# An antibody Fv against a DUF4911 domain protein

The target was a DUF4911 domain-containing protein from Desulfocapsaceae, and the sequence used may represent one domain of it.

Target sequence: MAVLKTQYLRISKDKFHYLKFILEGYDNLAILSSFDNNGVVVLRYPDGLSRELFELLESIAVDIGPGF

Starting Fv: VH: QVQLVESGGNVVQPGRSLRLSCTASGFTFSRADMHWVRQAPDKGLEWVAIILANGNKKFYADSVKGRFTISRDNSKDTLYLQMNSLRAEDTAVYYCAKTHFLFLGEEDDVVWGQGTTVTVSS VL: DIQMTQSPSTLSASVGDRVTITCRASQSIYEILAWYQQKPGKAPKLLIYKADNLESGVPSRFSGSGSGTEFTLTISGLQPDDFATYYCQQNLRLMTFGQGTKVEIK

Predicted complex (target, then binder):
């Protein structure tokens, strides 16, 4: 069983469903485990998929990032 | 390697103005939230202001709101702090700091400069 | 604002002692907490990030723990170089610091 790692992101509050949709389109590369009033999301992902996840996140960072 | 270099600190009289600069290198400046943090002599660290990566939102500590303006020039990888109506209690070492605009808490998330000293006295 | 309350304010200890500093957040900050060491006339130096991850080059006698609202920094086997002021810092919403803990020689 793969060990799950945690990544915390601050995203624009209106981008939660967009991020969820993107992750689902990439065969649930990571699972969104929480979203709060501060725009903080908690991603859980298999350690073996770290490179793939971070490459994806960097590719959409401008689209989801600025914590407005 | 990531570097932040503050400049512009000086000795000034109360009521005067001063502009600080922070030159950045070794990271993608336009993808960093930038902060000013200060430390008065023999006191703790006090957060002063943030400007978000794209420059659209700024937030200030209550102690400086209305007097200080944070700004950035992403074409020059430079952060600024315009300090107006300076008071004796603004005397401090001013540090610039960066945080990643997306990822939270990672090793390279928060990086500090060396500081520049502002003294406000008669 | 997320308030950070640090204790104790001052701690007297001898070389070789185990010291523990605590930091409490006014609301959950998950594990998004850093510990800094500062010596007089110097900028703060990162020791621990993400609550329990040791910064590269920091001695293994430093360790961190906690999540949510309560966090600790532990120095096992205090050395002369460790007499300094320590700050906790949250980075979940803006940036706020504990008031500092000065570790002094006994």
């Amino acid at each position: 069983m793969a060990v799950l790692k945690t990544q915390y992101l601050r995203i624009s509050k209106d981008k939660f469903h967009y991020l969820k949709f993107i992750l689902e389109g990439y065969d649930n590369l990571a699972i969104l485990s929480s979203f709060d009033n501060n725009g903080v999301v908690v991603l859980r992902y298999p350690d073996g998929l770290s490179r793939e996840l971070f490459e994806l996140l960097e590719s959409i960072a401008v689209d989801i990032g600025p914590g407005f | 390697q990531v570097q932040l270099v503050e400049s512009g600190g000086n000795v000034v009289q109360p009521g005067r103005s001063l502009r600080l600069s922070c030159t950045a290198s070794g990271f993608t400046f336009s993808r960093a939230d930038m902060h000013w943090v200060r430390q008065a002599p023999d006191k703790g660290l006090e957060w002063v202001a943030i400007i978000l990566a794209n420059g659209n939102k700024k937030f200030y500590a209550d102690s400086v709101k209305g007097r200080f303006t944070i700004s950035r020039d992403n074409s020059k990888d430079t952060l600024y702090l315009q300090m107006n109506s300076l008071r004796a209690e603004d005397t401090a070492v001013y540090y610039c700091a960066k945080t990643h605009f997306l990822f939270l808490g990672e090793e390279d998330d928060v990086v500090w400069g060396q500081g520049t000293t502002v003294t406000v006295s008669s | 604002d997320i308030q950070m309350t640090q204790s104790p304010s001052t701690l007297s200890a001898s070389v070789g002692d185990r010291v523990t500093i605590t930091c409490r957040a006014s609301q959950s900050i998950y594990e998004i907490l850093a510990w800094y060491q500062q010596k007089p006339g110097k900028a703060p130096k990162l020791l621990i990030y993400k609550a329990d991850n040791l910064e590269s080059g920091v001695p293994s006698r430093f360790s961190g723990s906690g999540s949510g609202t309560e966090f600790t920094l532990t120095i096992s086997g205090l050395q002369p170089d460790d007499f300094a002021t320590y700050y906790c810092q949250q980075n979940l919403r803006l940036m706020t610091f504990g008031q500092g803990t000065k570790v002094e020689i006994k």

Its site comprised a strand from Gln7 to Ile11, Val40 on another strand, and a helical surface bearing Phe54, Leu57, Glu58, Ala61, Val62 and Ile64. Loops contributed Asp36, Asn38 and the tail from Gly65 to Phe68. Numbering is sequential along each chain and follows no antibody scheme; binder residues are marked VH or VL.

All structures and outcomes here were predicted by computer, and none was tested experimentally. Each variant was made from, and compared with, the current lead, initially the starting Fv.

## CDR-H3 and the surrounding loops

The first variant combined VH F103N, VH L104Y and VL Q27N, and the modelled interaction became weaker. It could not be placed reliably on the target. In the starting Fv, VH Phe103 lay against the target's Gln7, Leu9, Phe54, Leu57 and Glu58, a largely greasy patch that a small, polar asparagine would probably cover poorly. VH Leu104 had made a backbone hydrogen bond with Tyr8 and touched Tyr8, Leu9, Arg10 and Val40, while VL Gln27 had no stable contact. Either VH replacement could have been responsible.

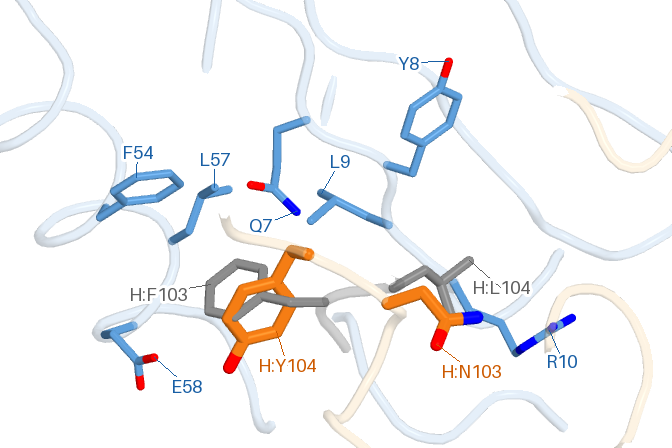
VH L104Y and F103N laid onto the earlier pose near target Tyr8, Leu9, Phe54 and Glu58, with old side chains gray, new ones orange and target residues blue. These views use one predicted model apiece and draw its polar contacts as dashes; some don't hold up in repeat predictions, and the text doesn't count them.

With VH L52I, VH N54L and VL I32Y, the modelled interaction weakened greatly, and no dependable pose emerged. VH Asn54 had rested on the target's Phe68 and VL Ile32 on Tyr8, whereas VH Leu52 had no consistent partner. A bulky tyrosine may have crowded Tyr8, but the three effects could not be separated.

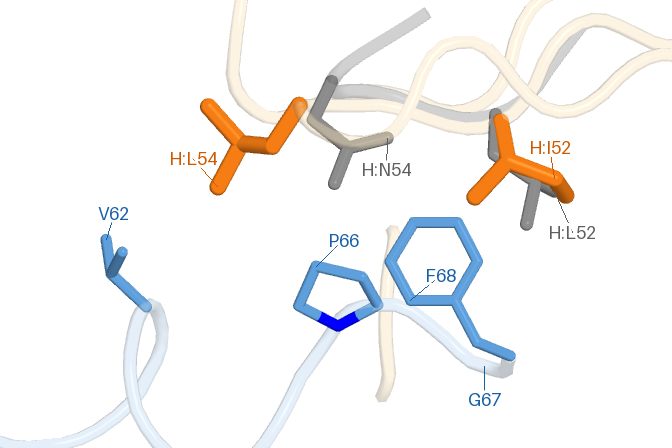
VH N54L and L52I laid onto the earlier pose beside target Val62, Pro66, Gly67 and Phe68.

VH H100R with VH L104G gave a weaker modelled interaction and an uncertain binding position. VH His100 had only grazed the target's Glu58. Glycine removed the leucine side chain that covered the strand and Val40, and probably loosened the loop too, although the arginine may have shared the blame.

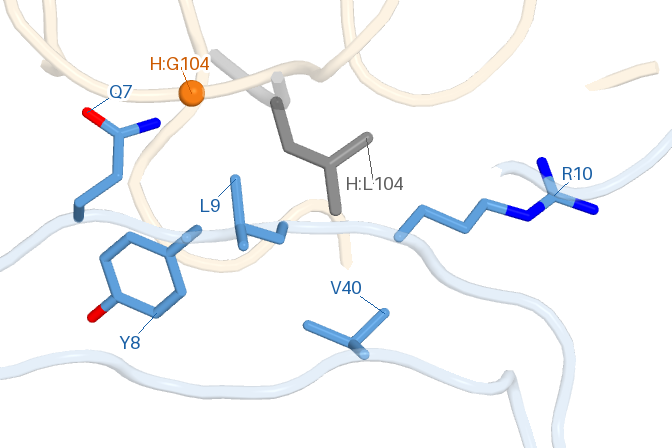
VH L104G with target Gln7, Tyr8, Leu9, Arg10 and Val40.

VH F101M and VH F103Y together strengthened the modelled interaction, and this variant became the current lead. VH Tyr103 kept the phenylalanine's contacts and added a hydrogen bond to the target's Glu58. Tyrosine plausibly suited a hydrophobic patch with an acidic rim, offering a ring to one and a hydroxyl to the other. VH Met101 still touched Ala61 but exchanged Gly65 for Val62.

CDR-H2 contacts shifted as well: VH Ile50 and Phe59 met the target's Phe68 as VH Asn54 left it, and VH Lys57 bonded to the Gly67 backbone. Neither replacement could be credited alone.

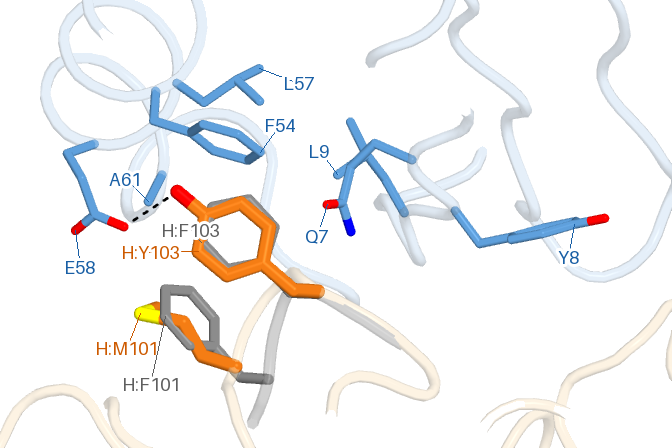
VH F103Y and F101M among target Leu9, Phe54, Leu57, Glu58 and Ala61.

## CDR-L3 and the strand around Arg10

After VL Q27T and VL L92M, the modelled interaction was about the same, so the current lead stayed. Threonine lost the hydrogen bond that VL Gln27 made to the target's Asn38 in the lead. Methionine, like leucine, touched Val40 and bonded to Arg10 through its backbone, and VL Lys50 gained contact with Tyr8. This edge of the site seemed to accept modest changes.

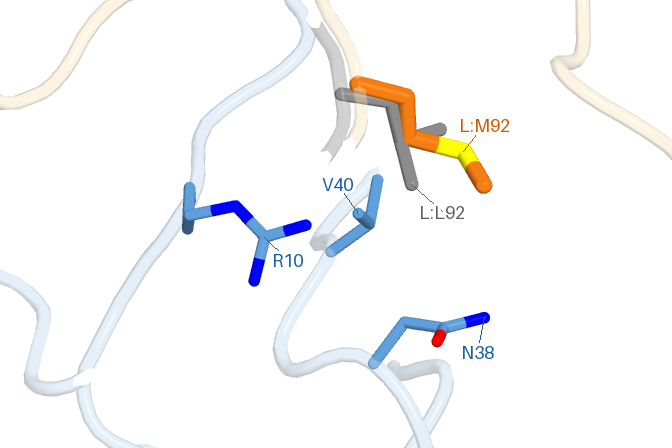
VL L92M beside target Arg10, Asn38 and Val40.

Pairing VH L104D with VL R93K made the modelled interaction much weaker and left the pose unresolved. The lysine preserved a positive charge that had sat near the target's Arg10. Aspartate was the more drastic change, putting a charge where leucine had lain against Tyr8, Leu9 and Val40. The cost of shielding that charge from water may have outweighed any attraction to Arg10.

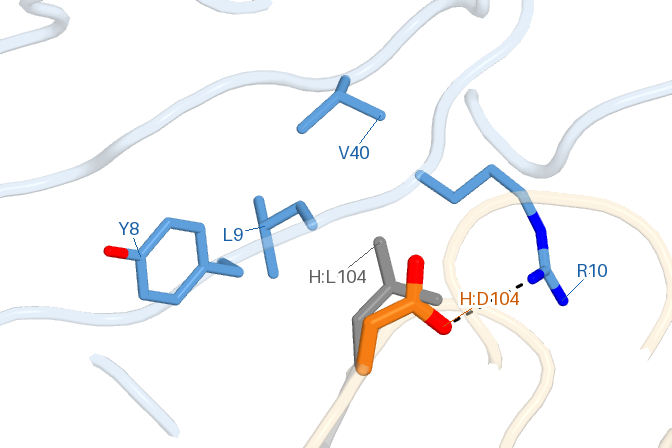
VH L104D with target Tyr8, Leu9, Arg10 and Val40.

## The helix and the C-terminal tail

VH M101G alone left the modelled interaction essentially unchanged and was not kept. Methionine's contacts with the target's Ala61 and Val62 gave way to faint ones with Arg10 and Pro66. VH Arg31 and Lys57 lost hydrogen bonds to the backbones of Glu58 and Gly67, respectively, while VL Lys50 gained contact with Tyr8. The side chain at VH 101 apparently contributed little, which hinted that the tyrosine had mattered more in the earlier gain.

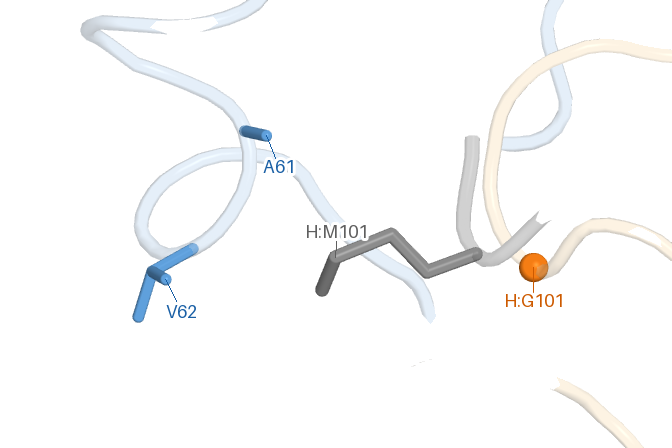
VH M101G next to target Ala61 and Val62.

A variant carrying VH D33F, M101F and Y103G showed a far weaker modelled interaction, with no trustworthy placement. VH Asp33 had lacked a steady partner, and phenylalanine at VH 101 merely restored the starting residue. Removing the VH Tyr103 ring, with its cover of the target's Leu9, Phe54 and Leu57 and its bond to Glu58, was the likeliest cause, though it was not isolated.

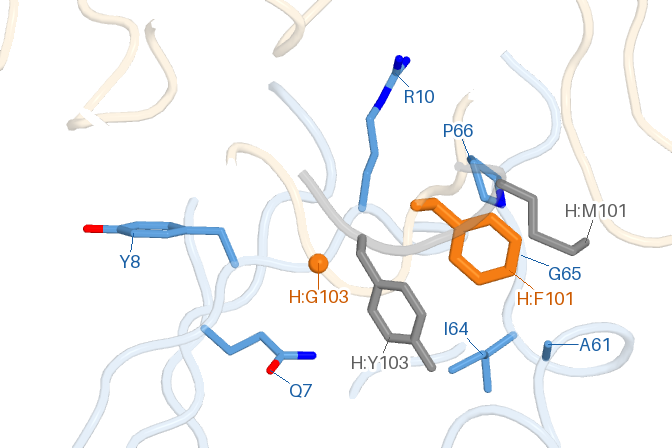
VH M101F and Y103G near target Gln7, Tyr8, Arg10, Ala61 and Ile64.

The modelled interaction got weaker with VH I50R, VH L102D and VL R93V. VH Asp102 retained the backbone hydrogen bond with the target's Arg10 but lost leucine's packing against Leu9, Ala61 and Ile64. VH Arg50 gave up the Phe68 contact and brought a positive charge near Arg10, even as VL Val93, which just brushed Asn38, removed one. The backbone bonds made to the target by VH Arg31 and Lys57 also disappeared. Lost hydrophobic contact and fresh repulsion could both have contributed.

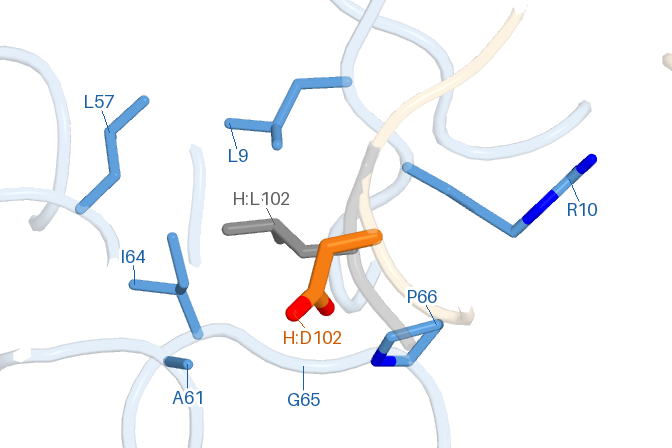
VH L102D among target Leu9, Arg10, Leu57, Ala61 and Ile64.

## CDR-H3, CDR-L1 and the strand around Tyr8

Introducing VH M101F, VH Y103L and VL Y30D weakened the modelled interaction. VH Leu103 touched only the target's Gln7, suggesting that a hydrophobic side chain without the ring's reach could not span to the helix. VL Tyr30 had packed against Tyr8 and Val40 and hydrogen-bonded to Asp36; aspartate instead set one negative charge near another. VH Phe101 met Ala61 and Phe68, and CDR-H2 rearranged its contacts with the tail.

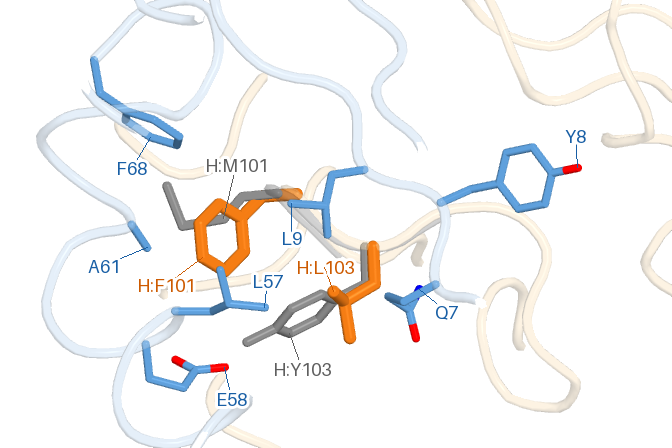
VH Y103L and M101F with target Gln7, Leu9, Leu57, Glu58, Ala61 and Phe68.

VH M101F, VH L104Y and VL Y30H produced a weaker modelled interaction. VH Tyr104 kept the backbone bond with the target's Tyr8 and added a hydrogen bond to Arg10, but lost Val40. VL His30 touched only Tyr8, so both replacements withdrew from Val40. VH Phe101 returned to Ala61 and Gly65. Elsewhere, VL Arg93 bonded to Asn38, while VH Ile50 left Phe68 and VH Glu106 lost its bond to Gln7. The added hydrogen bonds evidently did not offset the other changes.

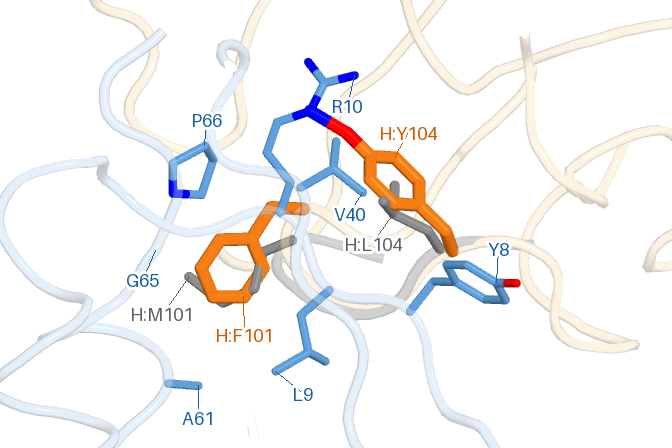
VH L104Y and M101F with target Tyr8, Leu9, Arg10, Val40, Ala61 and Gly65.

With VH E106Q alone, the modelled interaction grew stronger, and the variant became the current lead. Glutamate had hydrogen-bonded to the target's Gln7, whereas glutamine only skimmed Gln7 and Phe54. New backbone hydrogen bonds formed from VH Leu104 to Gln7 and from VL Asn91 to Arg10, and VL Lys50 settled against Tyr8. VH Ile50 lost contact with Phe68, and VH Tyr103 with Gln7. Removing the charge may have let the loop sit better along the strand, since the glutamine's own contacts did not explain the gain.

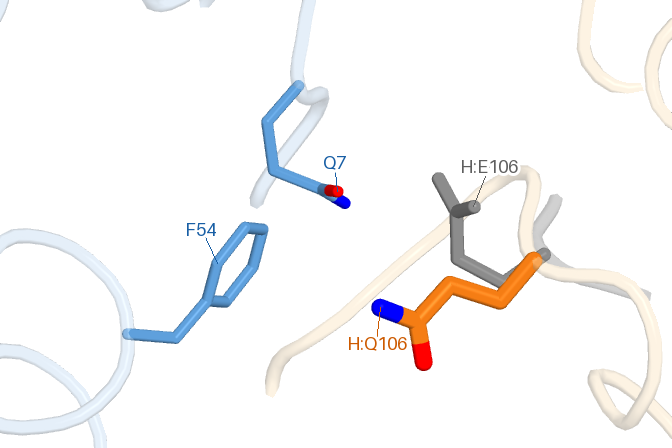
VH E106Q beside target Gln7 and Phe54.

Combining VH L102R, VH Y103D and VL E31F sharply weakened the modelled interaction, and no convincing complex was predicted. Two charged side chains replaced the leucine and tyrosine that had covered the target's Leu9 and the helix, with the aspartate probably facing Glu58. Phenylalanine also could not reproduce the side-chain hydrogen bond of VL Glu31 to Tyr8. Any of these might have hurt.

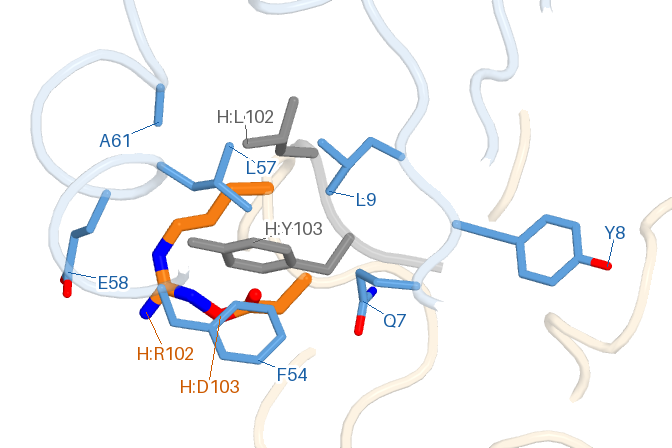
VH L102R and Y103D near target Leu9, Phe54, Leu57, Glu58 and Ala61.

For VH Y103R, VH L104R and VL Y30D, the modelled interaction was far weaker and the pose indeterminate. Arginine at VH 103 could in principle have paired with the target's Glu58, but was probably a poor substitute for a ring over Leu9, Phe54 and Leu57. The other replacements risked repulsion, between VH Arg104 and Arg10 and between VL Asp30 and Asp36.

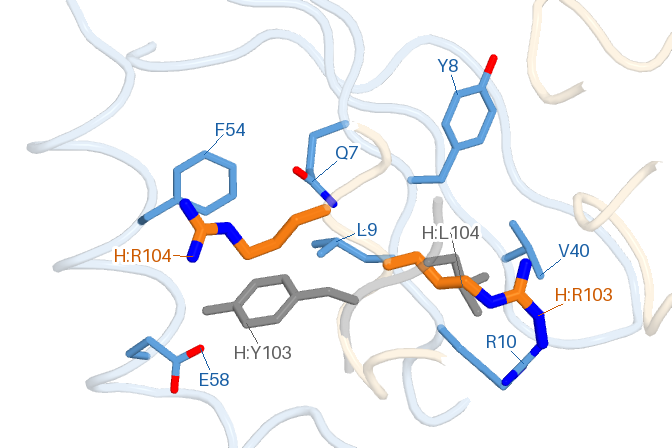
VH Y103R and L104R with target Tyr8, Leu9, Arg10, Phe54 and Glu58.

On its own, VH L104Y made the modelled interaction much weaker. Tyrosine preserved leucine's backbone bonds to the target's Gln7 and Tyr8 and still touched Tyr8, Leu9 and Arg10. However, VL Gln27 lost its bond to Asn38, and VL Asn91 its bond to Arg10. The larger ring may have disturbed the seating of VL, although the contacts hardly accounted for so large a drop.

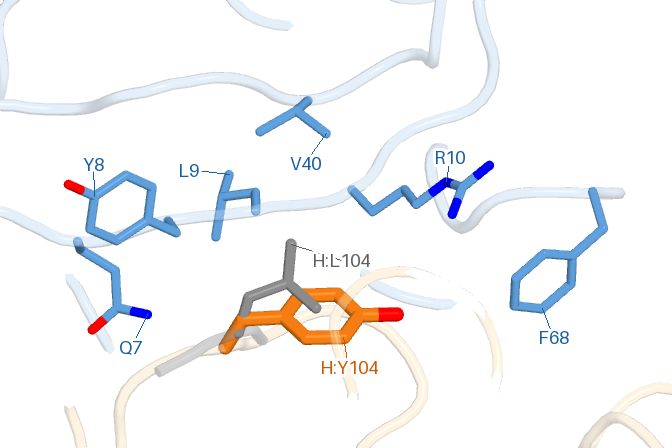
VH L104Y with target Gln7, Tyr8, Leu9, Arg10 and Val40.

VL E31D made no appreciable difference to the modelled interaction, and the current lead was retained. The shorter acid still touched and hydrogen-bonded to the target's Tyr8, so either length seemed adequate. Contacts of VH Leu52 with Gly67 and VH Leu104 with Leu9 lapsed without evident cost.

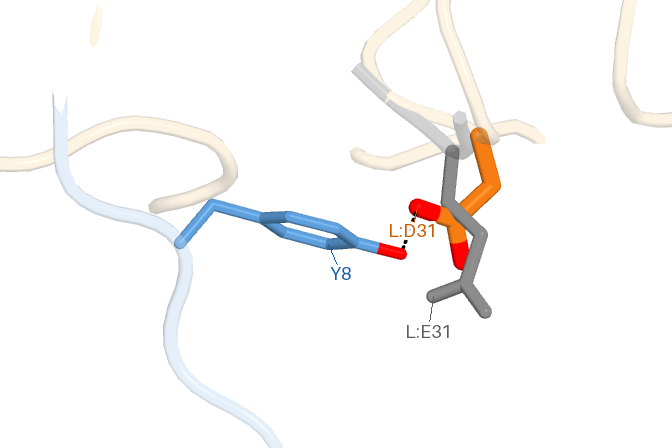
VL E31D beside target Tyr8.

## Arg10, Val40 and the neighboring loop

VH L102D, VH L104Y and VL N91Q together weakened the modelled interaction severely, leaving no reliable pose. Both leucines that flanked VH Tyr103 were gone, one replaced by a charge and the other by the ring that had already been unfavorable alone. VL Asn91 had bonded to the target's Arg10 through its backbone, and the effect of lengthening its side chain remained unknown.

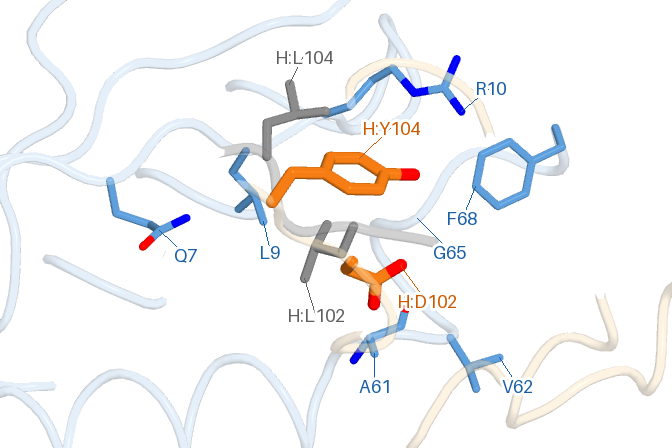
VH L102D and L104Y near target Gln7, Leu9, Arg10 and Ala61.

VH A53G, VL Y30S and VL L92I yielded a stronger modelled interaction, making this variant the current lead. VH 53 had no steady contact before or after. VL Ser30 only brushed the target's Tyr8, Asp36 and Val40, giving up tyrosine's packing and hydrogen bond. VL Ile92 kept leucine's contacts with Asn38 and Val40 but lost the backbone bond to Arg10. VH Tyr103 regained Gln7, and VL Lys50 lost a bond to the Thr6 backbone. These mostly lost contacts did not explain the improvement, but the result showed that VL Tyr30 was dispensable in this combination.

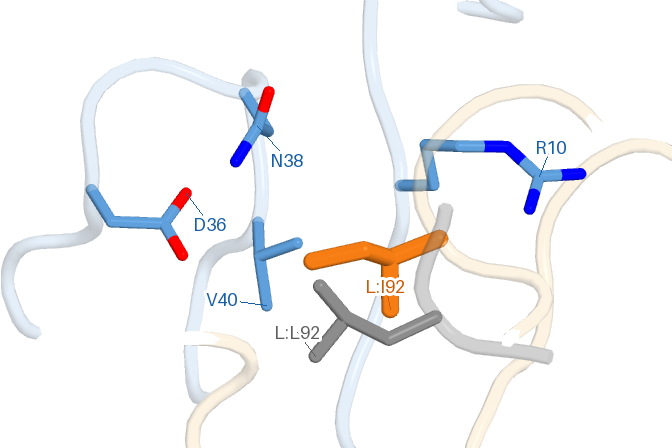
VL L92I with target Arg10, Asp36, Asn38 and Val40.

## The resulting Fv

That last variant was the best overall, with a confidently predicted interface and a modelled interaction far stronger than at the start. It carried VH A53G, F101M, F103Y and E106Q, plus VL Y30S and L92I.

Final Fv: VH: QVQLVESGGNVVQPGRSLRLSCTASGFTFSRADMHWVRQAPDKGLEWVAIILGNGNKKFYADSVKGRFTISRDNSKDTLYLQMNSLRAEDTAVYYCAKTHMLYLGQEDDVVWGQGTTVTVSS VL: DIQMTQSPSTLSASVGDRVTITCRASQSISEILAWYQQKPGKAPKLLIYKADNLESGVPSRFSGSGSGTEFTLTISGLQPDDFATYYCQQNIRLMTFGQGTKVEIK

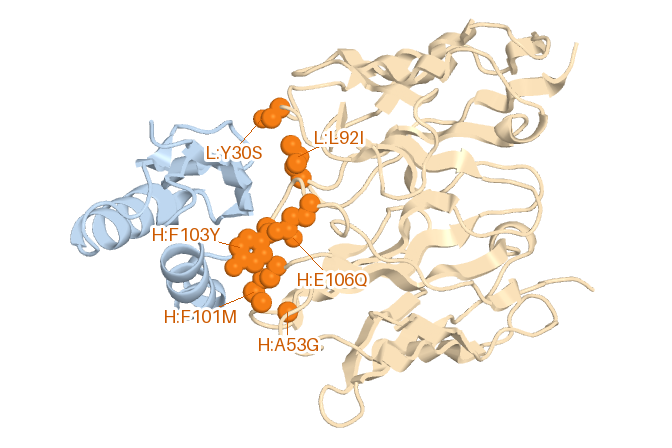
The whole final complex, with the target pale blue, the binder pale orange and side chains that differ from the start as orange spheres.

## What the target wants from a binder

The predictions favored a CDR-H3 that paired its backbone with the target's strand at Tyr8 and Arg10 and presented Leu-Tyr-Leu at VH 102 to 104. VH Leu102 covered Leu9, Ala61 and Ile64. VH 103 appeared to need an aromatic ring over Leu9, Phe54 and Leu57, with tyrosine adding a bond to Glu58. VH 104 favored leucine against the strand and Val40, and fared much worse with tyrosine. Neutral glutamine was preferred to glutamate at VH 106, while VH 101 tolerated even glycine.

Around this core, the best model placed an acid at VL 31 and an isoleucine at VL 32 against the target's Tyr8, and an aliphatic residue at VL 92 against Val40. VH Leu52, VH Phe59 and VL Leu94 gathered on Phe68. Salt bridges joined VH Arg31 to Glu58 and VH Asp33 to Arg10, though neither was tested in isolation.

The predictions argued against charged or very small side chains at VH 102 to 104 and, less firmly, against new positive charge near Arg10 or negative charge near Asp36. Most of that evidence came from combined replacements. Overall, they favored a well-fitting hydrophobic core with backbone pairing to the strand over extra hydrogen bonds at the rim.